The target is the IIA component of a glucose-subfamily PTS system from Holdemania: MFNLLKKKETEPTVLAPCDGRIVPLEQVKDATFSQKMMGDGFAVMPAGEYIVAPFKGTVLMVFPTLHAIGLRAEDGLEFLIHIGMDTVNEKGKGFECFVREGDKIKPGTTLIHFDREALQAKGYDMTIPCVITNGTEFSITRLITAENAKAGKTSVLTYSQNRG

The starting binder is a nanobody: QVQLQESGGGLVQAGGSLRLSCAASGTNLRFMLMGWYRQAPGKEREFVATIGNNQRTYYADSVKGRFTISRDNAKNTVYLQMNSLKPEDTAVYYCAVRLTISSRAGYWGQGTQVTVSS

Backbone model:
Amino acid sequence: MFNLLKKKETEPTVLAPCDGRIVPLEQVKDATFSQKMMGDGFAVMPAGEYIVAPFKGTVLMVFPTLHAIGLRAEDGLEFLIHIGMDTVNEKGKGFECFVREGDKIKPGTTLIHFDREALQAKGYDMTIPCVITNGTEFSITRLITAENAKAGKTSVLTYSQNRG
Amino acid sequence: QVQLQESGGGLVQAGGSLRLSCAASGTNLRFMLMGWYRQAPGKEREFVATIGNNQRTYYADSVKGRFTISRDNAKNTVYLQMNSLKPEDTAVYYCAVRLTISSRAGYWGQGTQVTVSS
Repeated sequence: MFNLLKKKETEPTVLAPCDGRIVPLEQVKDATFSQKMMGDGFAVMPAGEYIVAPFKGTVLMVFPTLHAIGLRAEDGLEFLIHIGMDTVNEKGKGFECFVREGDKIKPGTTLIHFDREALQAKGYDMTIPCVITNGTEFSITRLITAENAKAGKTSVLTYSQNRG
Repeated sequence: QVQLQESGGGLVQAGGSLRLSCAASGTNLRFMLMGWYRQAPGKEREFVATIGNNQRTYYADSVKGRFTISRDNAKNTVYLQMNSLKPEDTAVYYCAVRLTISSRAGYWGQGTQVTVSS
């Protein structure tokens, strides 16, 4: 009881990785994400053109086509950010990455620029699924939808580590 | 960067079973779907089943209830248990490692033949 009262710390959180509207993952049109095949999470309908780190941690993977990035939080949470639907087909055109695998990151660290207007003009759905990929170890405790989330500032989900 | 090796195909009578295996090697497989596609002679390659690193599964309607996909993350190996096989299941079965179910980008195995005789 006493230790529970002393643990009024904030739950671990994931910040918005891009400016925009935060929506439930079920609204993504690709079954890969809407059926949670890659994990549970949220999606951003972007208003901005930058992906920033949503937490302190490290870069696990930058996809060669630069449209997706995998991250690890300090507590071991693994997180995938996938920029747009089928944008792998651009083979990196319209994307620029400012980090590499192994780099340390903190909330707000710039990760990827994407040319949102150019990609939308080509007909891409630019919805950005953001998912916890190690859901056997971590569970979402709260999802916070938002109309105008700010990259690196707005809290969008909280989570907890599952007991083994 | 990703290499795939399929095994387990063969000839089986209708109503029988086969188990396919696919071992994957490479980096960052934890962020990718592993799964199976198939191609019958003269037909386009079609989706069969996929499984994520979190063990969540998704099946084509034509195989639901008959096929079971599983994944051993420690071995980076995916299995397809095929029960109640029908002649229309005859195809070359391809292992795939992909970011999304619908994407054409990804890694493919060489394929393994499954033949179901009536």

Numbering is sequential along each chain, with no antibody scheme. At the site, the nanobody's CDR1 loop covers a hydrophobic patch around target L60, M61, F63 and L80, beside the acidic E78. CDR2 meets target Q35 to M37, while CDR3 reaches target D30 to F33, H67 and V88. All structures and effects here are computed by a predictive model, not measured.

What happens with Y to L at position 58 in CDR2, plus R to D at 98 and A to Y at 105 in CDR3?

Result: Predicted affinity is about the same, so the starting design stays. L58 keeps target M37 but loses Q35, while the larger Y105 reaches target N89 as well as V88. Neither residue at 98 makes a lasting contact.

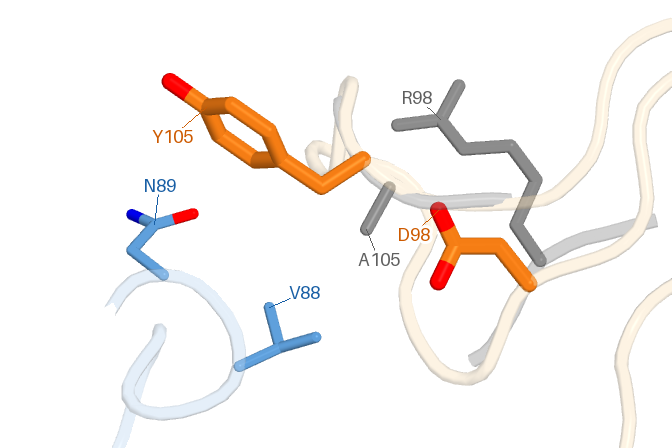
A to Y at 105 and R to D at 98, with old side chains gray, new ones orange, and target V88 and N89 blue. Dashes in these pictures mark polar contacts in a single prediction; the text goes by what most predictions agree on, which may be fewer bonds.

How about R to L at position 30 in CDR1, Y to F at 58 and L to A at 99 in CDR3?

Result: Predicted binding is weaker. Leucine cannot keep R30's salt bridge to target E78, and the short A99 gives up most of the packing against target F63 and H67. F58 preserves tyrosine's contacts, so the other two substitutions are likelier causes.

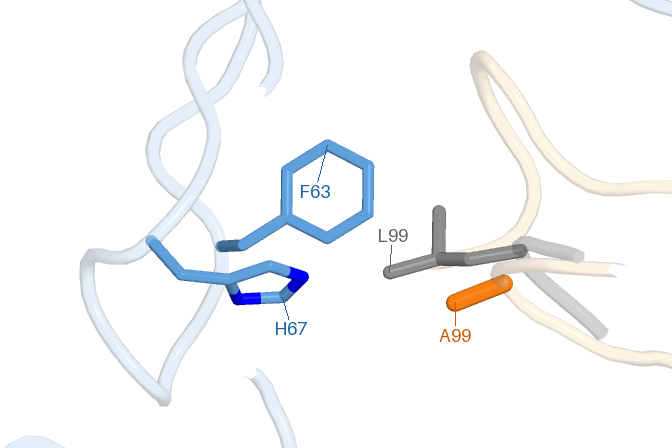
L to A at 99, with target F63 and H67.

What do N to S at position 53 and Y to R at 58, both in CDR2, do?

Result: Predicted affinity rises, making this mutant the running best. N53 only grazes target T133, whereas S53 nestles against target M38 and T133 and hydrogen-bonds to the M38 backbone. R58 keeps target M37 but loses Q35. Serine's closer fit may explain the gain, though neither substitution is tested alone.

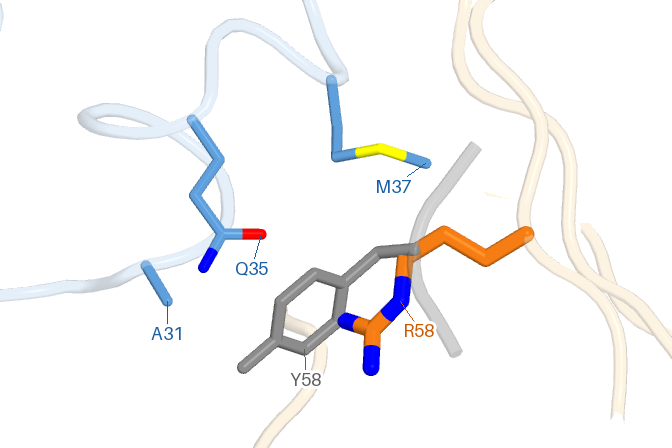
Y to R at 58, with target A31, Q35 and M37.

What follows from R to Y at position 30 and N to L at 54 in CDR2?

Result: Predicted affinity falls sharply. The salt bridge to target E78 becomes a hydrogen bond. L54 lies against target T133 to G135, but its nonpolar side chain cannot replace asparagine's hydrogen bond to the G135 backbone. Either change could contribute.

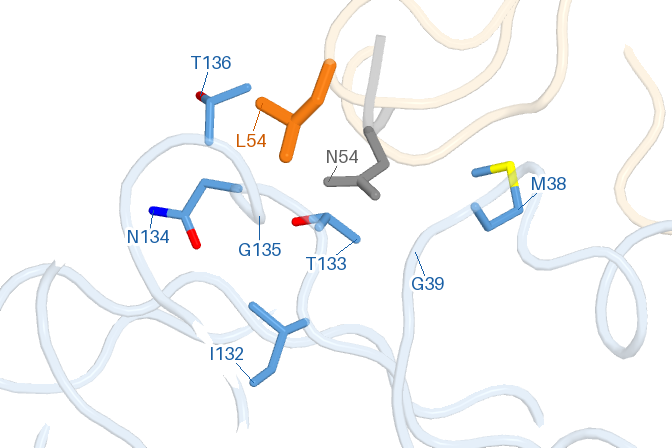
N to L at 54, with target G39 and T133 to G135.

How does the binder fare with R to T at position 30 and, in CDR2, G to L at 52 and R to H at 56?

Result: Predicted binding is far weaker. The mutant cannot be placed reliably, so its contacts are unknown. In the running best, R30 pairs with target E78, R56 rests on target K36 and M37, and G52 brushes target M37 and M38, where leucine might be too bulky.

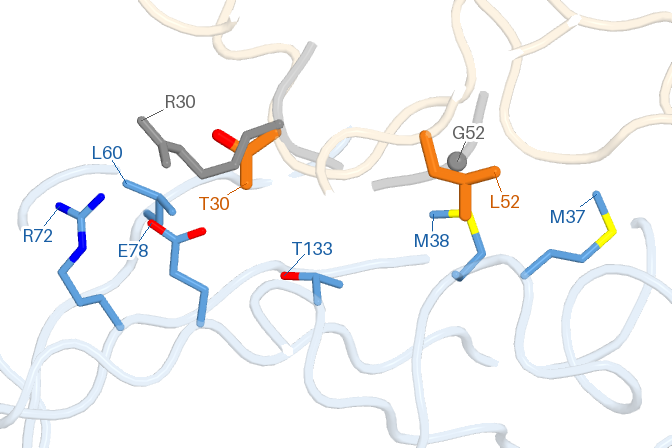
R to T at 30 and G to L at 52, with target M37, M38 and E78.

What about R to S at position 30, G to F at 52 and T to I at 100 in CDR3?

Result: This combination is expected to hurt greatly. S30 hydrogen-bonds to target E78 in place of the salt bridge, while F52 and I100 gain packing on target M37 and F33, respectively. However, binder L33 and R56 both lose target M37, suggesting that the new ring displaces its neighbors.

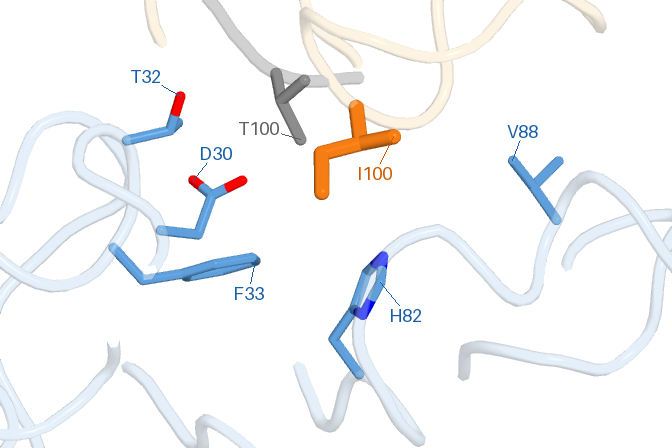
T to I at 100, with target D30, T32 and F33.

Do R to K at position 56 and T to S at 100 make a difference?

Result: Predicted affinity is essentially unchanged, and neither is kept. K56, still positive, retains target M37 and trades packing on K36 for a hydrogen bond to the Q35 backbone. Position 100 exchanges faint contacts with target D30 and T32 for packing against V88.

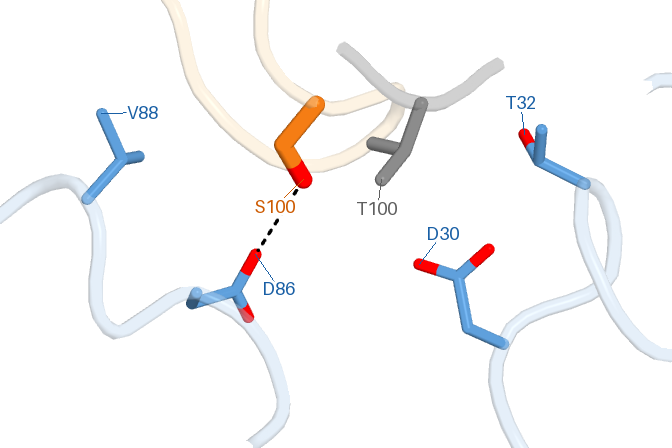
T to S at 100, with target D30, T32 and V88.

What comes of M to Y at position 32 in CDR1 and A to Y at 105?

Result: Predicted binding is stronger, and both join the running best. Y32 spans target M61 and F63, where methionine meets only F63. Y105 reaches target V88, which alanine no longer holds. The broad rings plausibly cover more hydrophobic surface, though Y105 also appears in an earlier neutral mutant.

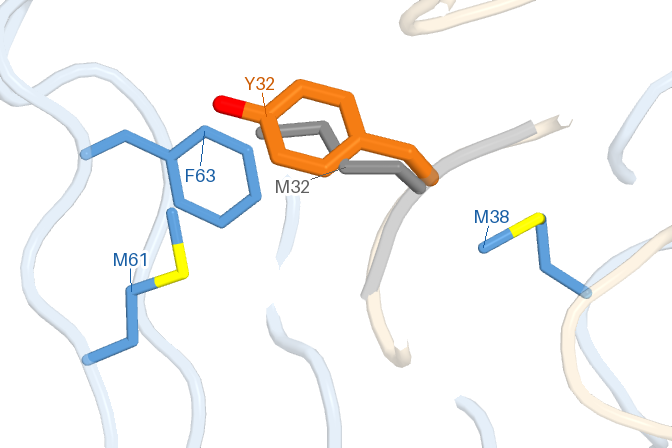
M to Y at 32, with target M38, M61 and F63.

Where do N to S at position 28 in CDR1 and S to R at 53 lead?

Result: Predicted affinity holds level, so the running best stands. Either residue at 28 only skims target M61. R53 keeps serine's contacts and adds a salt bridge to target E78 and a hydrogen bond to the T133 backbone. The contacts do not explain why no gain follows.

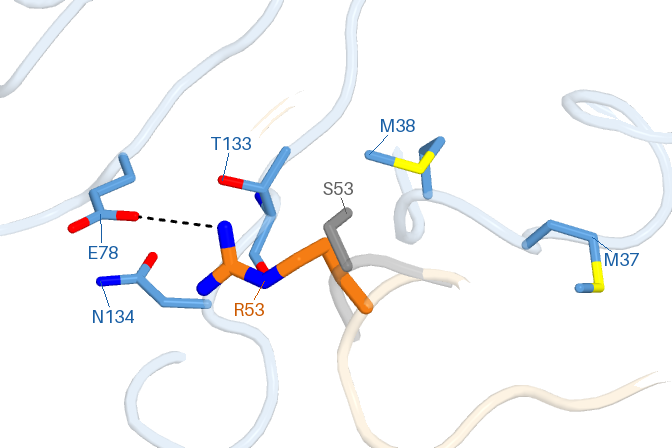
S to R at 53, with target M37, M38, E78 and T133.

And N to S at position 28 with R to Q at 30?

Result: Predicted binding is much the same, and neither is adopted. Position 28 still skims target M61, while Q30 makes only glancing contacts. R30 pairs with target E78 but also sits near the positive target R72, so relief from repulsion may offset the lost salt bridge.

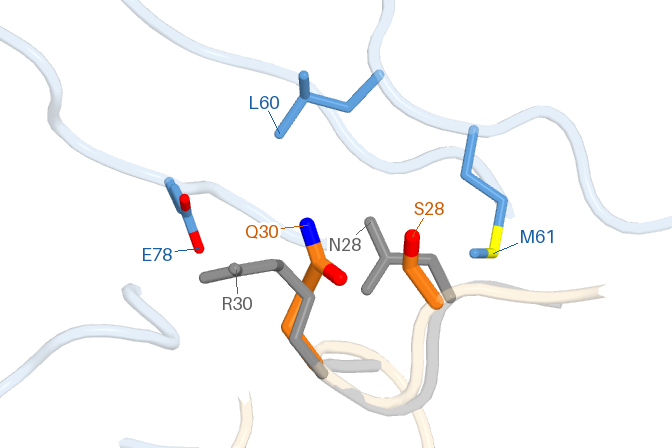
R to Q at 30 and N to S at 28, with target L60, M61 and E78.

What if S to R at position 53 comes with I to T at 101 in CDR3?

Result: Predicted affinity is lower. T101 keeps the backbone hydrogen bond to target T32 and adds another, but loses isoleucine's packing on target A31 and T32. R53 trades serine's contacts for a salt bridge to target E78. Since R53 is tolerated in an earlier mutant, suspicion falls on position 101.

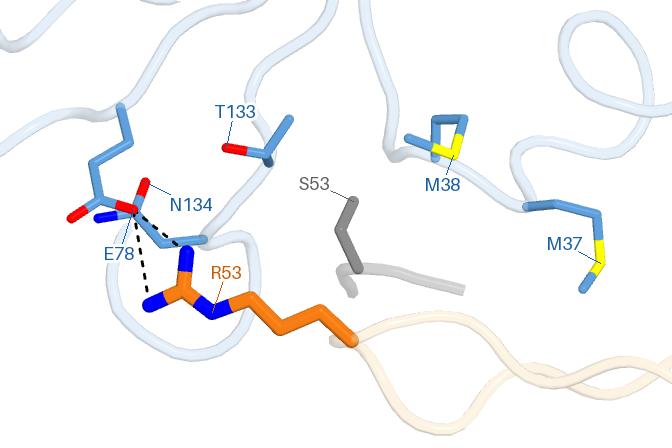
S to R at 53, with target M37, M38, E78 and T133.

What is the effect of F to V at position 31 in CDR1 and R to S at 56?

Result: The pair is expected to reduce affinity greatly. F31 spreads across target L60, M61, F63, G70, L80 and T133, while valine reaches only M61 and F63. S56 keeps target M37 but loses K36. Poorer hydrophobic coverage probably matters, and the loss at 56 may add to it.

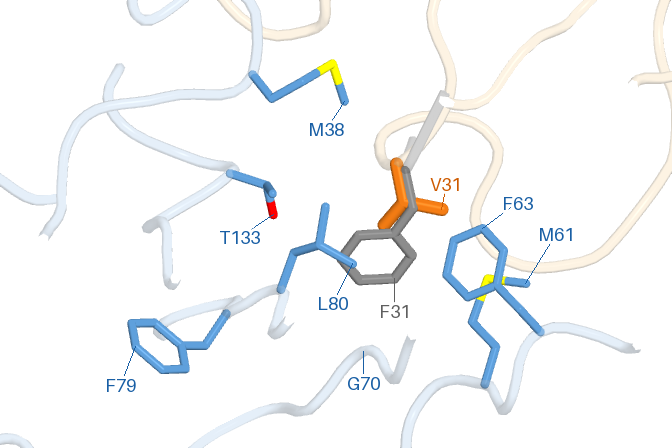
F to V at 31, with target M61, F63, G70, L80 and T133.

How do L to I at position 33 in CDR1 and Y to R at 105 play out?

Result: Predicted affinity falls. Isoleucine, branched nearer the backbone, keeps target M38 but swaps M37 for T32. R105 loses tyrosine's packing on target V88 and merely brushes N89. Either lost hydrophobic contact could be responsible.

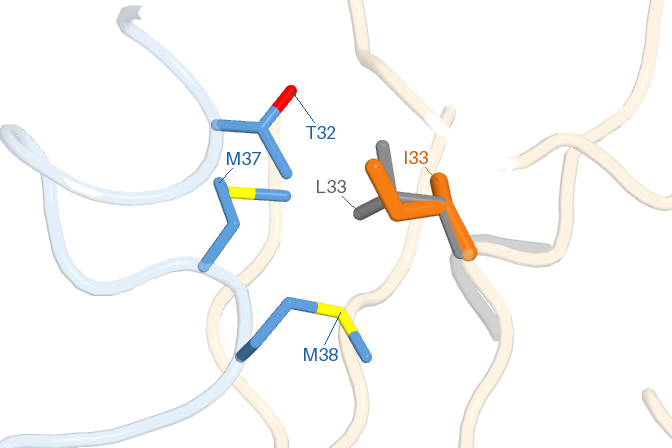
L to I at 33, with target T32, M37 and M38.

What happens with F to G at position 31 and L to T at 99?

Result: Predicted binding is weaker. Without a side chain, G31 hardly engages the patch that phenylalanine fills, and binder Y32 loses target M61. T99 keeps target F63 but not V88. The missing ring is a likely cause, though it is not isolated.

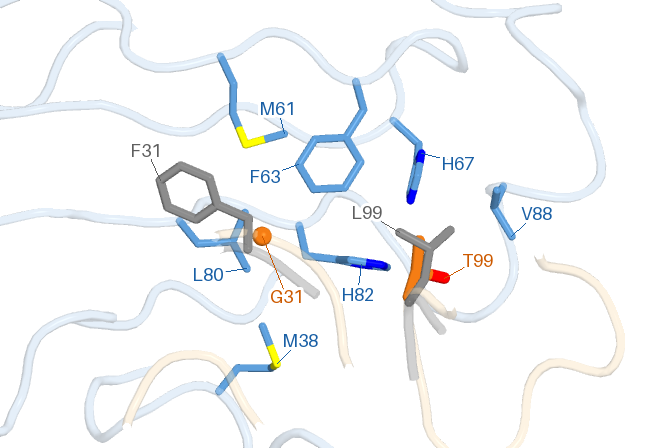
F to G at 31 and L to T at 99, with target M61, F63, L80 and V88.

What about R to Q at position 30, S to R at 53 and L to N at 99?

Result: Predicted affinity is higher, and all three enter the running best. N99 replaces leucine's packing on target F63 and V88 with hydrogen bonds to target H67 and H82. Q30 hydrogen-bonds to target E78, and binder N28 gains a bond to the target L60 backbone. R53 loses serine's contacts and only grazes target T133. Q30 and R53 bring no gain in earlier combinations, which points toward N99, although the three may act together.

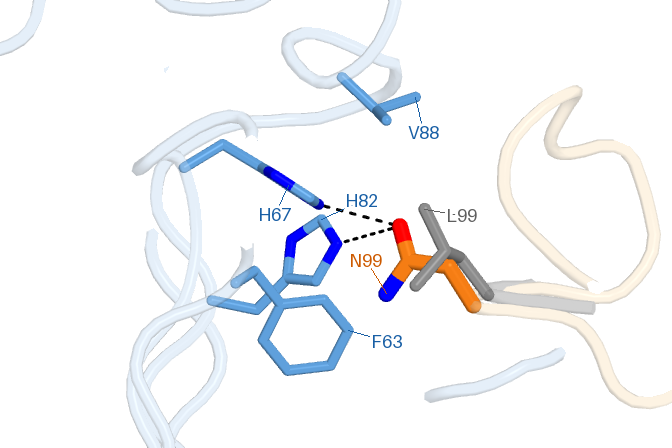
L to N at 99, with target F63, H67, H82 and V88.

The overall best design carries Q30, Y32, R53, R58, N99 and Y105, with a confidently modelled interface and far stronger predicted binding than the start: QVQLQESGGGLVQAGGSLRLSCAASGTNLQFYLMGWYRQAPGKEREFVATIGRNQRTRYADSVKGRFTISRDNAKNTVYLQMNSLKPEDTAVYYCAVRNTISSRYGYWGQGTQVTVSS

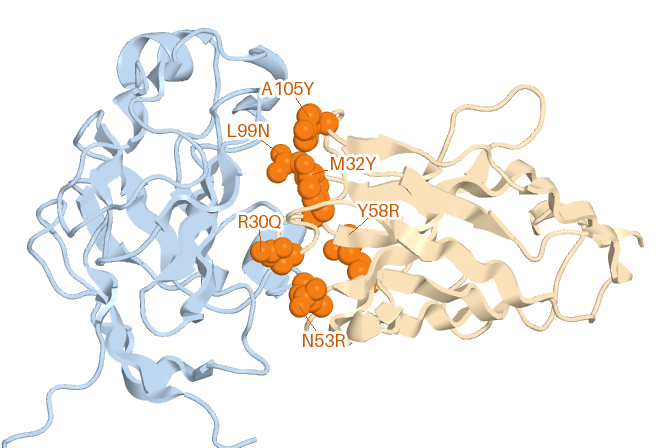
The final complex, with the target pale blue, the binder pale orange and side chains that differ from the start as orange spheres.

What does this target want from a binder? The predictions favor an aromatic center, with binder F31 filling the patch around target L60, M61, F63 and L80, Y32 beside it, and Y105 over target F63 and V88. Binder L33, R56 and R58 supply nonpolar packing around target M37, while T100 and I101 hold the helix at target T32. Neutral amides appear to suit the polar spots: N99 at target H67 and H82, Q30 at target E78, and N28 and N54 at the target backbone. A salt bridge to target E78 seems optional.

The predictions disfavor mutants that shrink binder F31, put bulk at G52, make N54 hydrophobic, or give up packing through I33, T101 or R105. Each of these comes paired with other substitutions, so they are cautions rather than firm rules.